Mutating an antibody Fv against the RNA-binding protein Hfq

Target, Hfq from the Terrabacteria group: MARTPTNLQDAVLNQIRKGNIPVTVYLVNGVQLKGVIRAFDNFTVMLEHEGKQLMVYKHAISTVSPMRPVNYLPASANAEQRRPAPAEGPGGG

Starting Fv: VH: QVQLQQSGTELKKPGASVKISCKATGYTFTDYFVEWIKQRPGHGLEWIGEIDPKNGFTNYNENFKGKATFTANTSSNTVYMQLSSLTSEDSAVYYCARTSSSGDIEYWGQGTLVTVSA VL: DIVMTQSQKFMSTSVGDRVSVTCKASQNIFSFLAWYQEKPGQSPKTLIYSASKRHSGVPDRFTGSASGTDFTLTITNVQSEDLAEYFCQQYLTMLETFGGGTKLEIK

The site on Hfq takes in a helix bearing Asn14, Gln15, Arg17 and Lys18, strands bearing Arg38, Glu48 and Gln53, and loops around Thr6 and from Asn71 to Pro74. Binder residues always carry VH or VL, and unmarked residues belong to the target. Numbering is sequential along each chain.

All structures and binding outcomes here are computational estimates, and none has been measured. Each variant is made from, and compared with, the working design, meaning the best so far. We begin with the starting Fv, which cannot be placed reliably on Hfq.

Q: Does VH E35F / VL N28L cost us anything in binding?

A: Yes, predicted binding drops. An acid in CDR-H1 and an amide in CDR-L1 both become hydrophobic. Neither design has a dependable pose, so contacts cannot explain the loss. We keep the starting Fv.

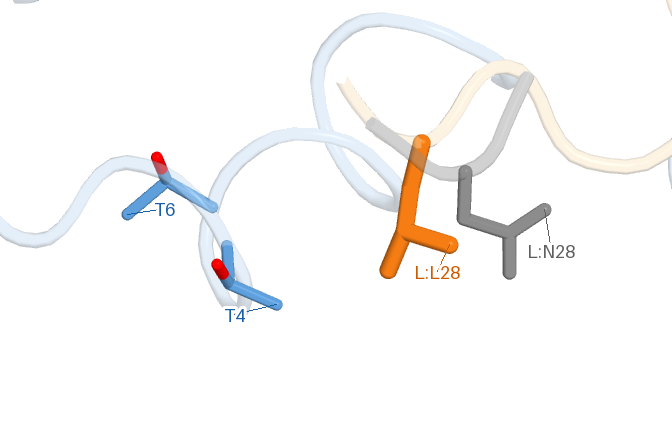
VL N28L near target Thr4 and Thr6, with the old side chain gray, the new one orange and target residues blue. The close-ups each come from a single predicted structure, whose polar contacts are dashed; only those that persist from model to model count as bonds in the text.

Q: Would VH S102Y/I105P hurt how this binder sticks to Hfq?

A: Yes, it is predicted to hurt. CDR-H3 gains a bulky ring and a proline, which restricts the backbone. The pose remains uncertain, leaving the cause unknown, and both mutations are dropped.

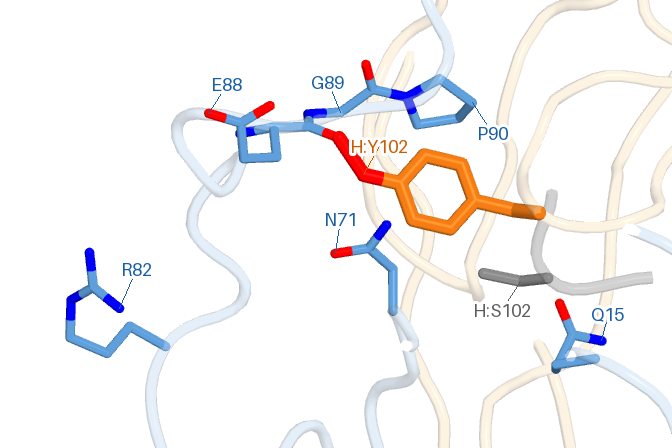
VH S102Y with target Gln15, Asn71, Arg82 and Glu88.

Q: Could VL F30L give the binder a tighter hold?

A: Yes, a tighter hold is predicted. The Fv now takes a credible pose, with VL Leu30 of CDR-L1 resting against target Pro5. Leucine is still hydrophobic but smaller, and may fit this loop more easily than a rigid ring. This becomes the working design.

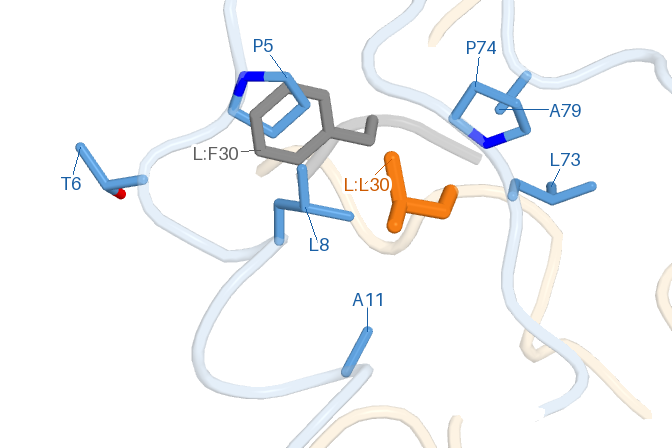
VL F30L with target Pro5, Thr6, Leu73 and Pro74.

Q: Weaker or stronger: the binder with VH D52A / VL S31T?

A: Weaker, by prediction. VH Asp52 in CDR-H2 hydrogen-bonds to target Asn20, while VL Ser31 in CDR-L1 only grazes Leu73. With the mutations, the pose becomes uncertain. Alanine's side chain cannot supply that bond, but either change could be responsible, and neither is kept.

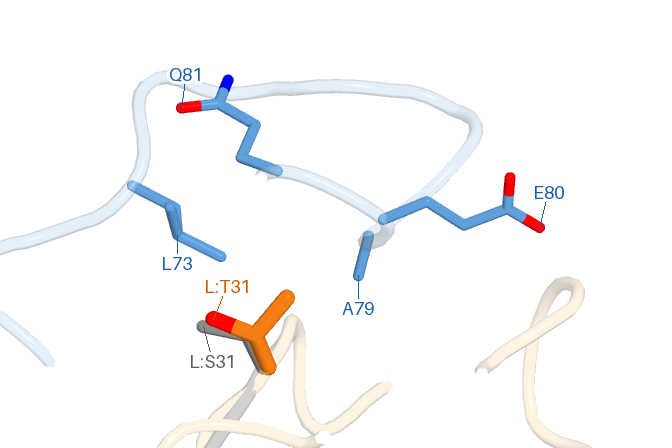
VL S31T, laid onto the earlier design's pose, with target Leu73, Ala79, Glu80 and Gln81.

Q: How would you describe the impact of VH F33D / VL M94A on binding?

A: Strongly negative, as modelled. VH Phe33 in CDR-H1 lies against target Lys18, and VL Met94 in CDR-L3 against Arg17. The variant has no reliable pose and is discarded. Lysine and arginine have long carbon stems, and covering them may matter more here than offering another negative charge.

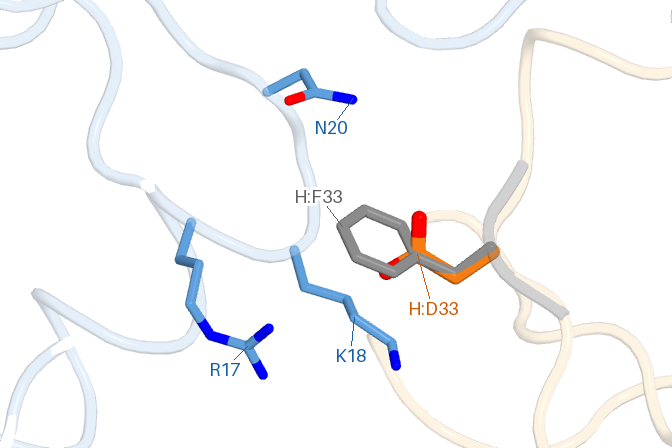
VH F33D, laid onto the earlier design's pose, with target Arg17, Lys18 and Asn20.

Q: Does VH T99W cost us any binding?

A: Yes, the predicted loss is large. VH Thr99 in CDR-H3 sits against target Lys18, and with tryptophan there the Fv no longer docks convincingly. The much larger ring may be hard to accommodate in this arrangement. The working design stands.

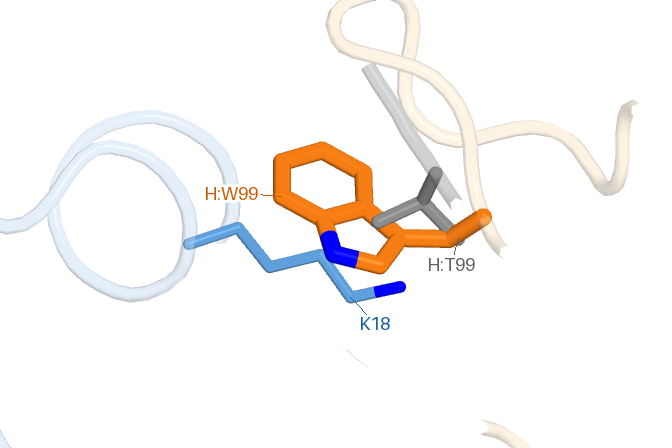
VH T99W beside target Lys18.

Q: Would VH T99W / VL L92T hurt binding?

A: No, it is predicted to help, and both mutations are carried forward. VH Trp99 lies against target Lys18, as the threonine does before it. In CDR-L3, VL Thr92 keeps a backbone hydrogen bond to Asn14 but gives up leucine's packing against Asn7 and Ala11. The Fv shifts, bringing VH Glu50 against Lys18 and breaking the bond from VH Asp52 to Asn20.

Only VL L92T separates this variant from the previous one, so it makes the difference when the tryptophan is present. Perhaps the smaller side chain lets the Fv settle where the ring fits.

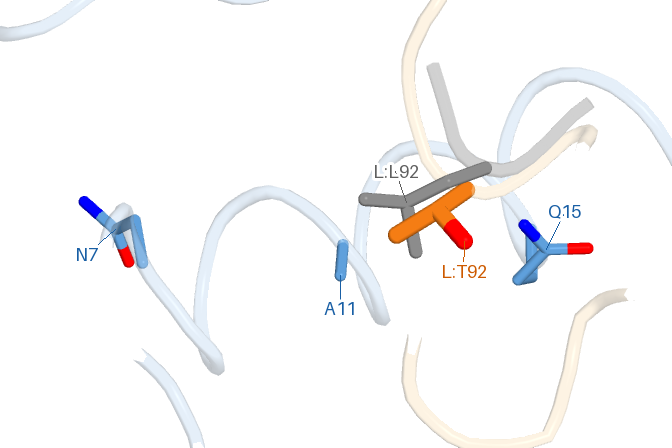
VL L92T with target Asn7, Ala11 and Gln15.

Q: Could VH D52W tighten the hold on Hfq?

A: No, the computed hold is looser. VH Asp52 now forms a salt bridge with target Arg38. Tryptophan instead leans on Asn20 and Arg38, and as the pose moves, VL Ser31 loses its packing against Tyr72. Extra surface seems a poor substitute for the charge pair, so the aspartate stays.

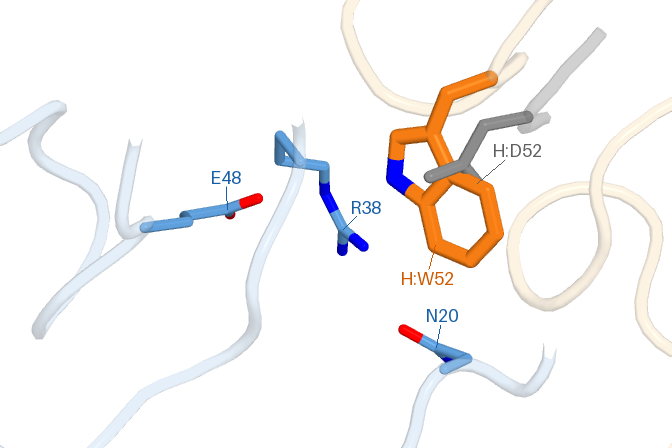
VH D52W with target Asn20, Arg38 and Glu48.

Q: Weaker or stronger: the binder with VL T92L/L95T?

A: Much weaker, in the prediction. In the working design, VL Thr92 bonds through its backbone to target Asn14, and nearby VL Leu95 makes no lasting target contact. The variant cannot be placed reliably and is dropped. It again pairs VL Leu92 with VH Trp99, supporting the idea that they are incompatible, though VL L95T may contribute.

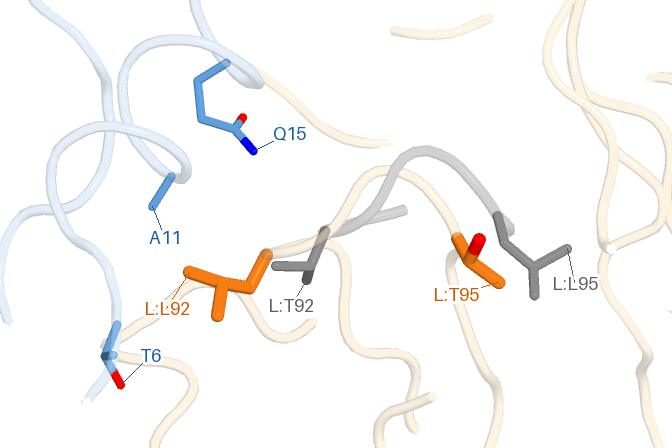
VL T92L/L95T with target Thr6, Ala11 and Gln15.

Q: How would you describe the impact of VH N59D / VL S31T?

A: Strongly negative for predicted binding. VH Asn59 in CDR-H2 brushes target Arg17, yet aspartate finds no steady partner there. VL Ser31 hydrogen-bonds to the backbone of Asn71, Tyr72 and Leu73; threonine preserves the packing but bonds only to Asn71. VL Met94 also loses touch with Arg17.

Threonine's extra methyl may hinder a close approach to the loop. Both variants containing VL S31T fare worse, although neither isolates it. We keep the working design.

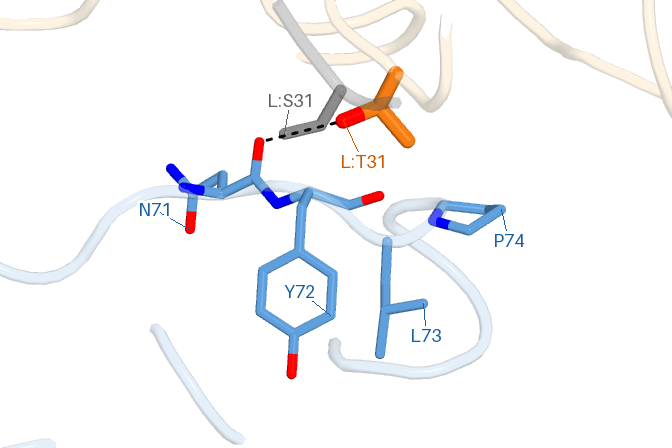
VL S31T with target Asn71, Tyr72, Leu73 and Pro74.

Q: Does VL Y91L cost us anything in binding?

A: Yes, a great deal of predicted binding is lost. VL Tyr91 in CDR-L3 lies against target Gln15 and bonds to it through the backbone. With leucine, no clear pose emerges. Leucine offers the same backbone groups, so the broad, flat ring is probably what is missed. Tyrosine stays.

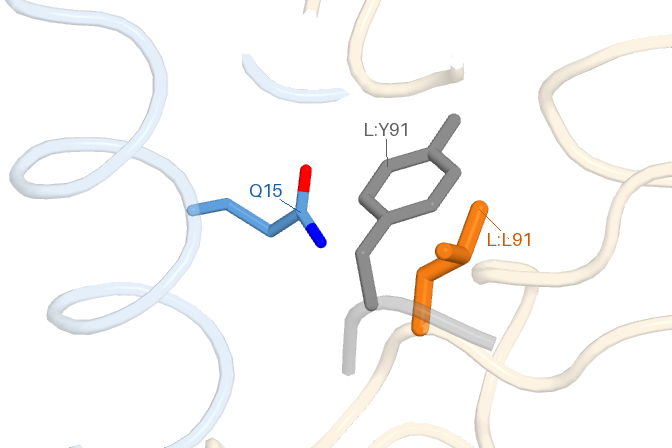
VL Y91L beside target Gln15.

Q: Would VH F33Y/N55F hurt how the binder sticks?

A: No, it is expected to help. Where VH Phe33 rests on target Lys18, VH Tyr33 rests on Arg17 and hydrogen-bonds to the backbone of Arg38, which its added hydroxyl makes possible. In CDR-H2, VH Asn55 hardly reaches Arg38, whereas VH Phe55 spreads across Arg38, Glu48 and Gln53.

The pose adjusts, giving VH Lys54 a salt bridge with Glu48 and VH Thr30 a backbone bond to Arg38. Fuller coverage of the strands may explain the gain, but the credit cannot be divided. Both mutations join the working design.

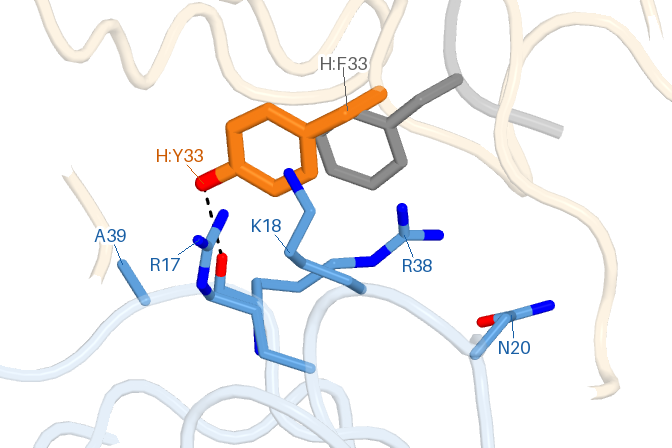
VH F33Y with target Arg17, Lys18 and Arg38.

Q: Could VH D52N / VL Y91F give a tighter hold?

A: No, a looser hold is predicted. The salt bridge from VH Asp52 to target Arg38 gives way to a glancing touch from neutral asparagine, and VH Lys54 stops packing against Arg38 as the pose moves. VL Phe91 preserves tyrosine's contacts with Asn14 and Gln15. The lost charge is thus the likelier cause, in line with VH D52W. Neither mutation is kept.

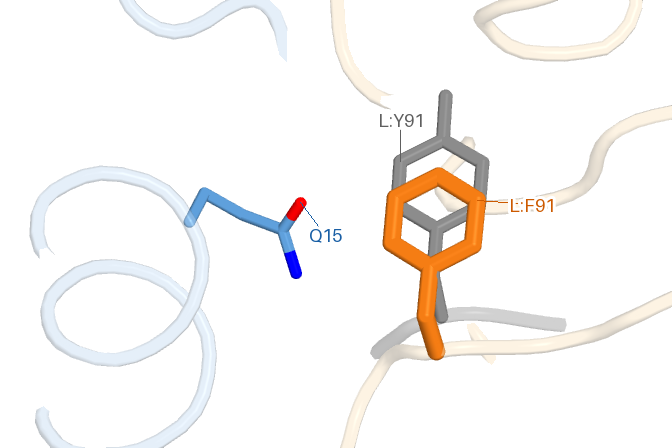
VL Y91F beside target Gln15.

Q: Weaker or stronger: the binder with VH E35D / VL F32H?

A: Stronger, as computed. The shorter VH Asp35 retains glutamate's salt bridge with target Lys18. In CDR-L1, VL His32 still lies against Gln15 and Asn71, but trades phenylalanine's contact with Val70 and Tyr72 for a hydrogen bond to the Asn71 backbone. A polar ring plausibly suits these polar neighbors.

In the shifted pose, VH Tyr33 also bonds to Arg17 and touches Lys18, while VL Ser31 loses some bonds to the loop backbone. Either mutation could drive the gain, and both are carried forward.

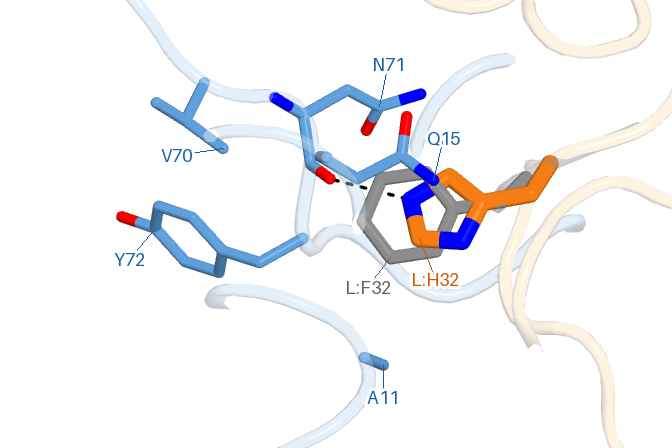
VL F32H with target Gln15, Val70, Asn71 and Tyr72.

Q: How would you describe the impact of VH Y33K / VL Y91R?

A: Severely negative, the prediction says. VH Lys33 loses tyrosine's packing and hydrogen bonds and puts a positive charge near target Arg17 and Arg38. VL Arg91 keeps the backbone bond to Gln15, loses the packing, and brings its charge close to Lys18, whose salt bridge with VH Asp35 disappears. Repulsion probably compounds the loss of the rings. The variant is discarded.

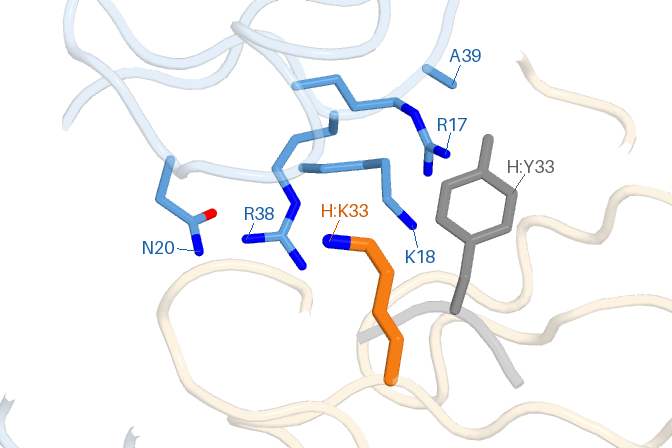
VH Y33K with target Arg17, Lys18 and Arg38.

Q: Does VH Y32R/S101Y cost us any binding?

A: No cost; predicted binding holds about level. In CDR-H1, VH Arg32 keeps tyrosine's contact with target Asn20 and adds a hydrogen bond to the Lys18 backbone. In CDR-H3, VH Tyr101 settles against Arg68, which serine only skims. The added contacts bring no clear gain, for reasons they do not reveal, so the working design is unchanged.

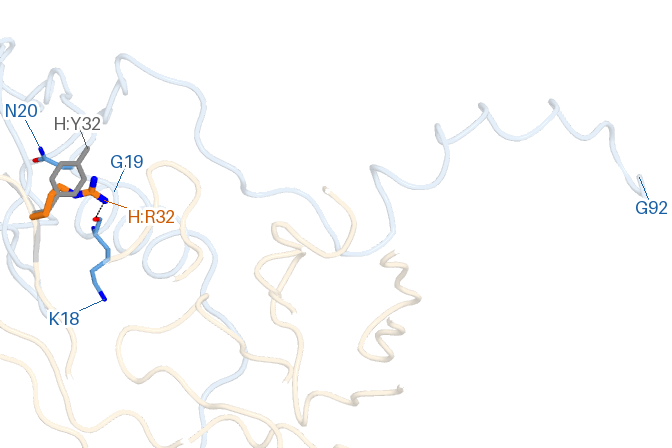
VH Y32R with target Lys18, Gly19 and Asn20.

Q: Would VH Y107L / VL S56T hurt binding?

A: No, no real effect is predicted. Neither position, in CDR-H3 and CDR-L2 respectively, contacts Hfq steadily before or after, which may explain the tolerance. Some contacts change elsewhere, including loss of the bond from VH Tyr33 to target Arg17, with little net result. We adopt neither mutation.

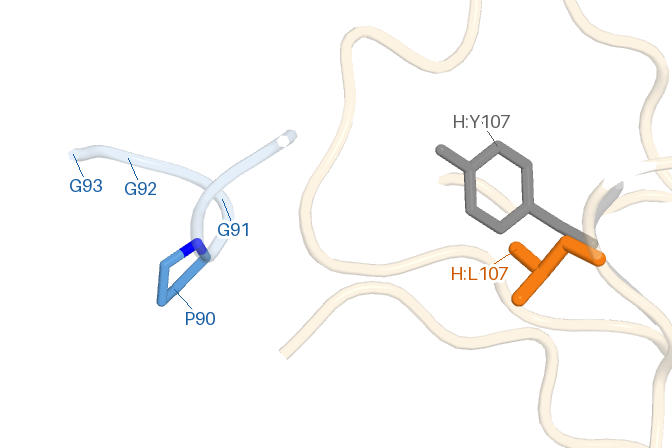
VH Y107L with target Pro90, Gly91, Gly92 and Gly93.

The best design overall carries VH F33Y/E35D/N55F/T99W and VL F30L/F32H/L92T. It is predicted to bind far better than the starting Fv, and its interface is modelled with confidence.

Final Fv: VH: QVQLQQSGTELKKPGASVKISCKATGYTFTDYYVDWIKQRPGHGLEWIGEIDPKFGFTNYNENFKGKATFTANTSSNTVYMQLSSLTSEDSAVYYCARWSSSGDIEYWGQGTLVTVSA VL: DIVMTQSQKFMSTSVGDRVSVTCKASQNILSHLAWYQEKPGQSPKTLIYSASKRHSGVPDRFTGSASGTDFTLTITNVQSEDLAEYFCQQYTTMLETFGGGTKLEIK

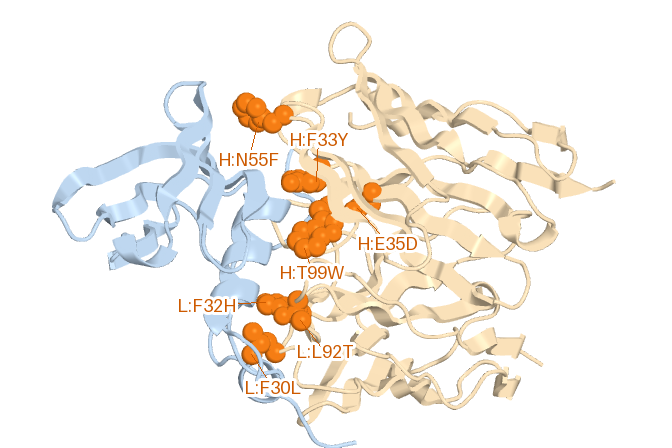
The whole final complex, with Hfq pale blue, the Fv pale orange and side chains that differ from the start as orange spheres.

Against Hfq, the predictions favor well-placed acids and broad side chains around the basic patch of Arg17, Lys18 and Arg38. VH Asp35 and VL Glu96 pair with Lys18, VH Glu50 with Arg17 and Lys18, and VH Asp52 with Arg38. VH Tyr33 supplies a ring that can also hydrogen-bond, VH Phe55 and VH Phe57 cover the strands, and VL Met94 lies on Arg17 and Phe40.

Along the helix, they favor an aromatic residue at VL 91 against Gln15, and tryptophan at VH 99 when VL 92 is threonine. Toward the target's loops, the favored combination is a modest hydrophobe at VL 30, a small hydrogen-bonding serine at VL 31 and a polar ring at VL 32.

The predictions argue against removing the charge at VH 52, stripping the rings from VH 33 or VL 91, putting positive charges at those positions, or pairing VH Trp99 with VL Leu92. Adding an acid near the basic patch is not always enough, as the variants with VH F33D and VH N59D suggest. Many of these preferences come from paired mutations, so each is best judged together with the residues around it.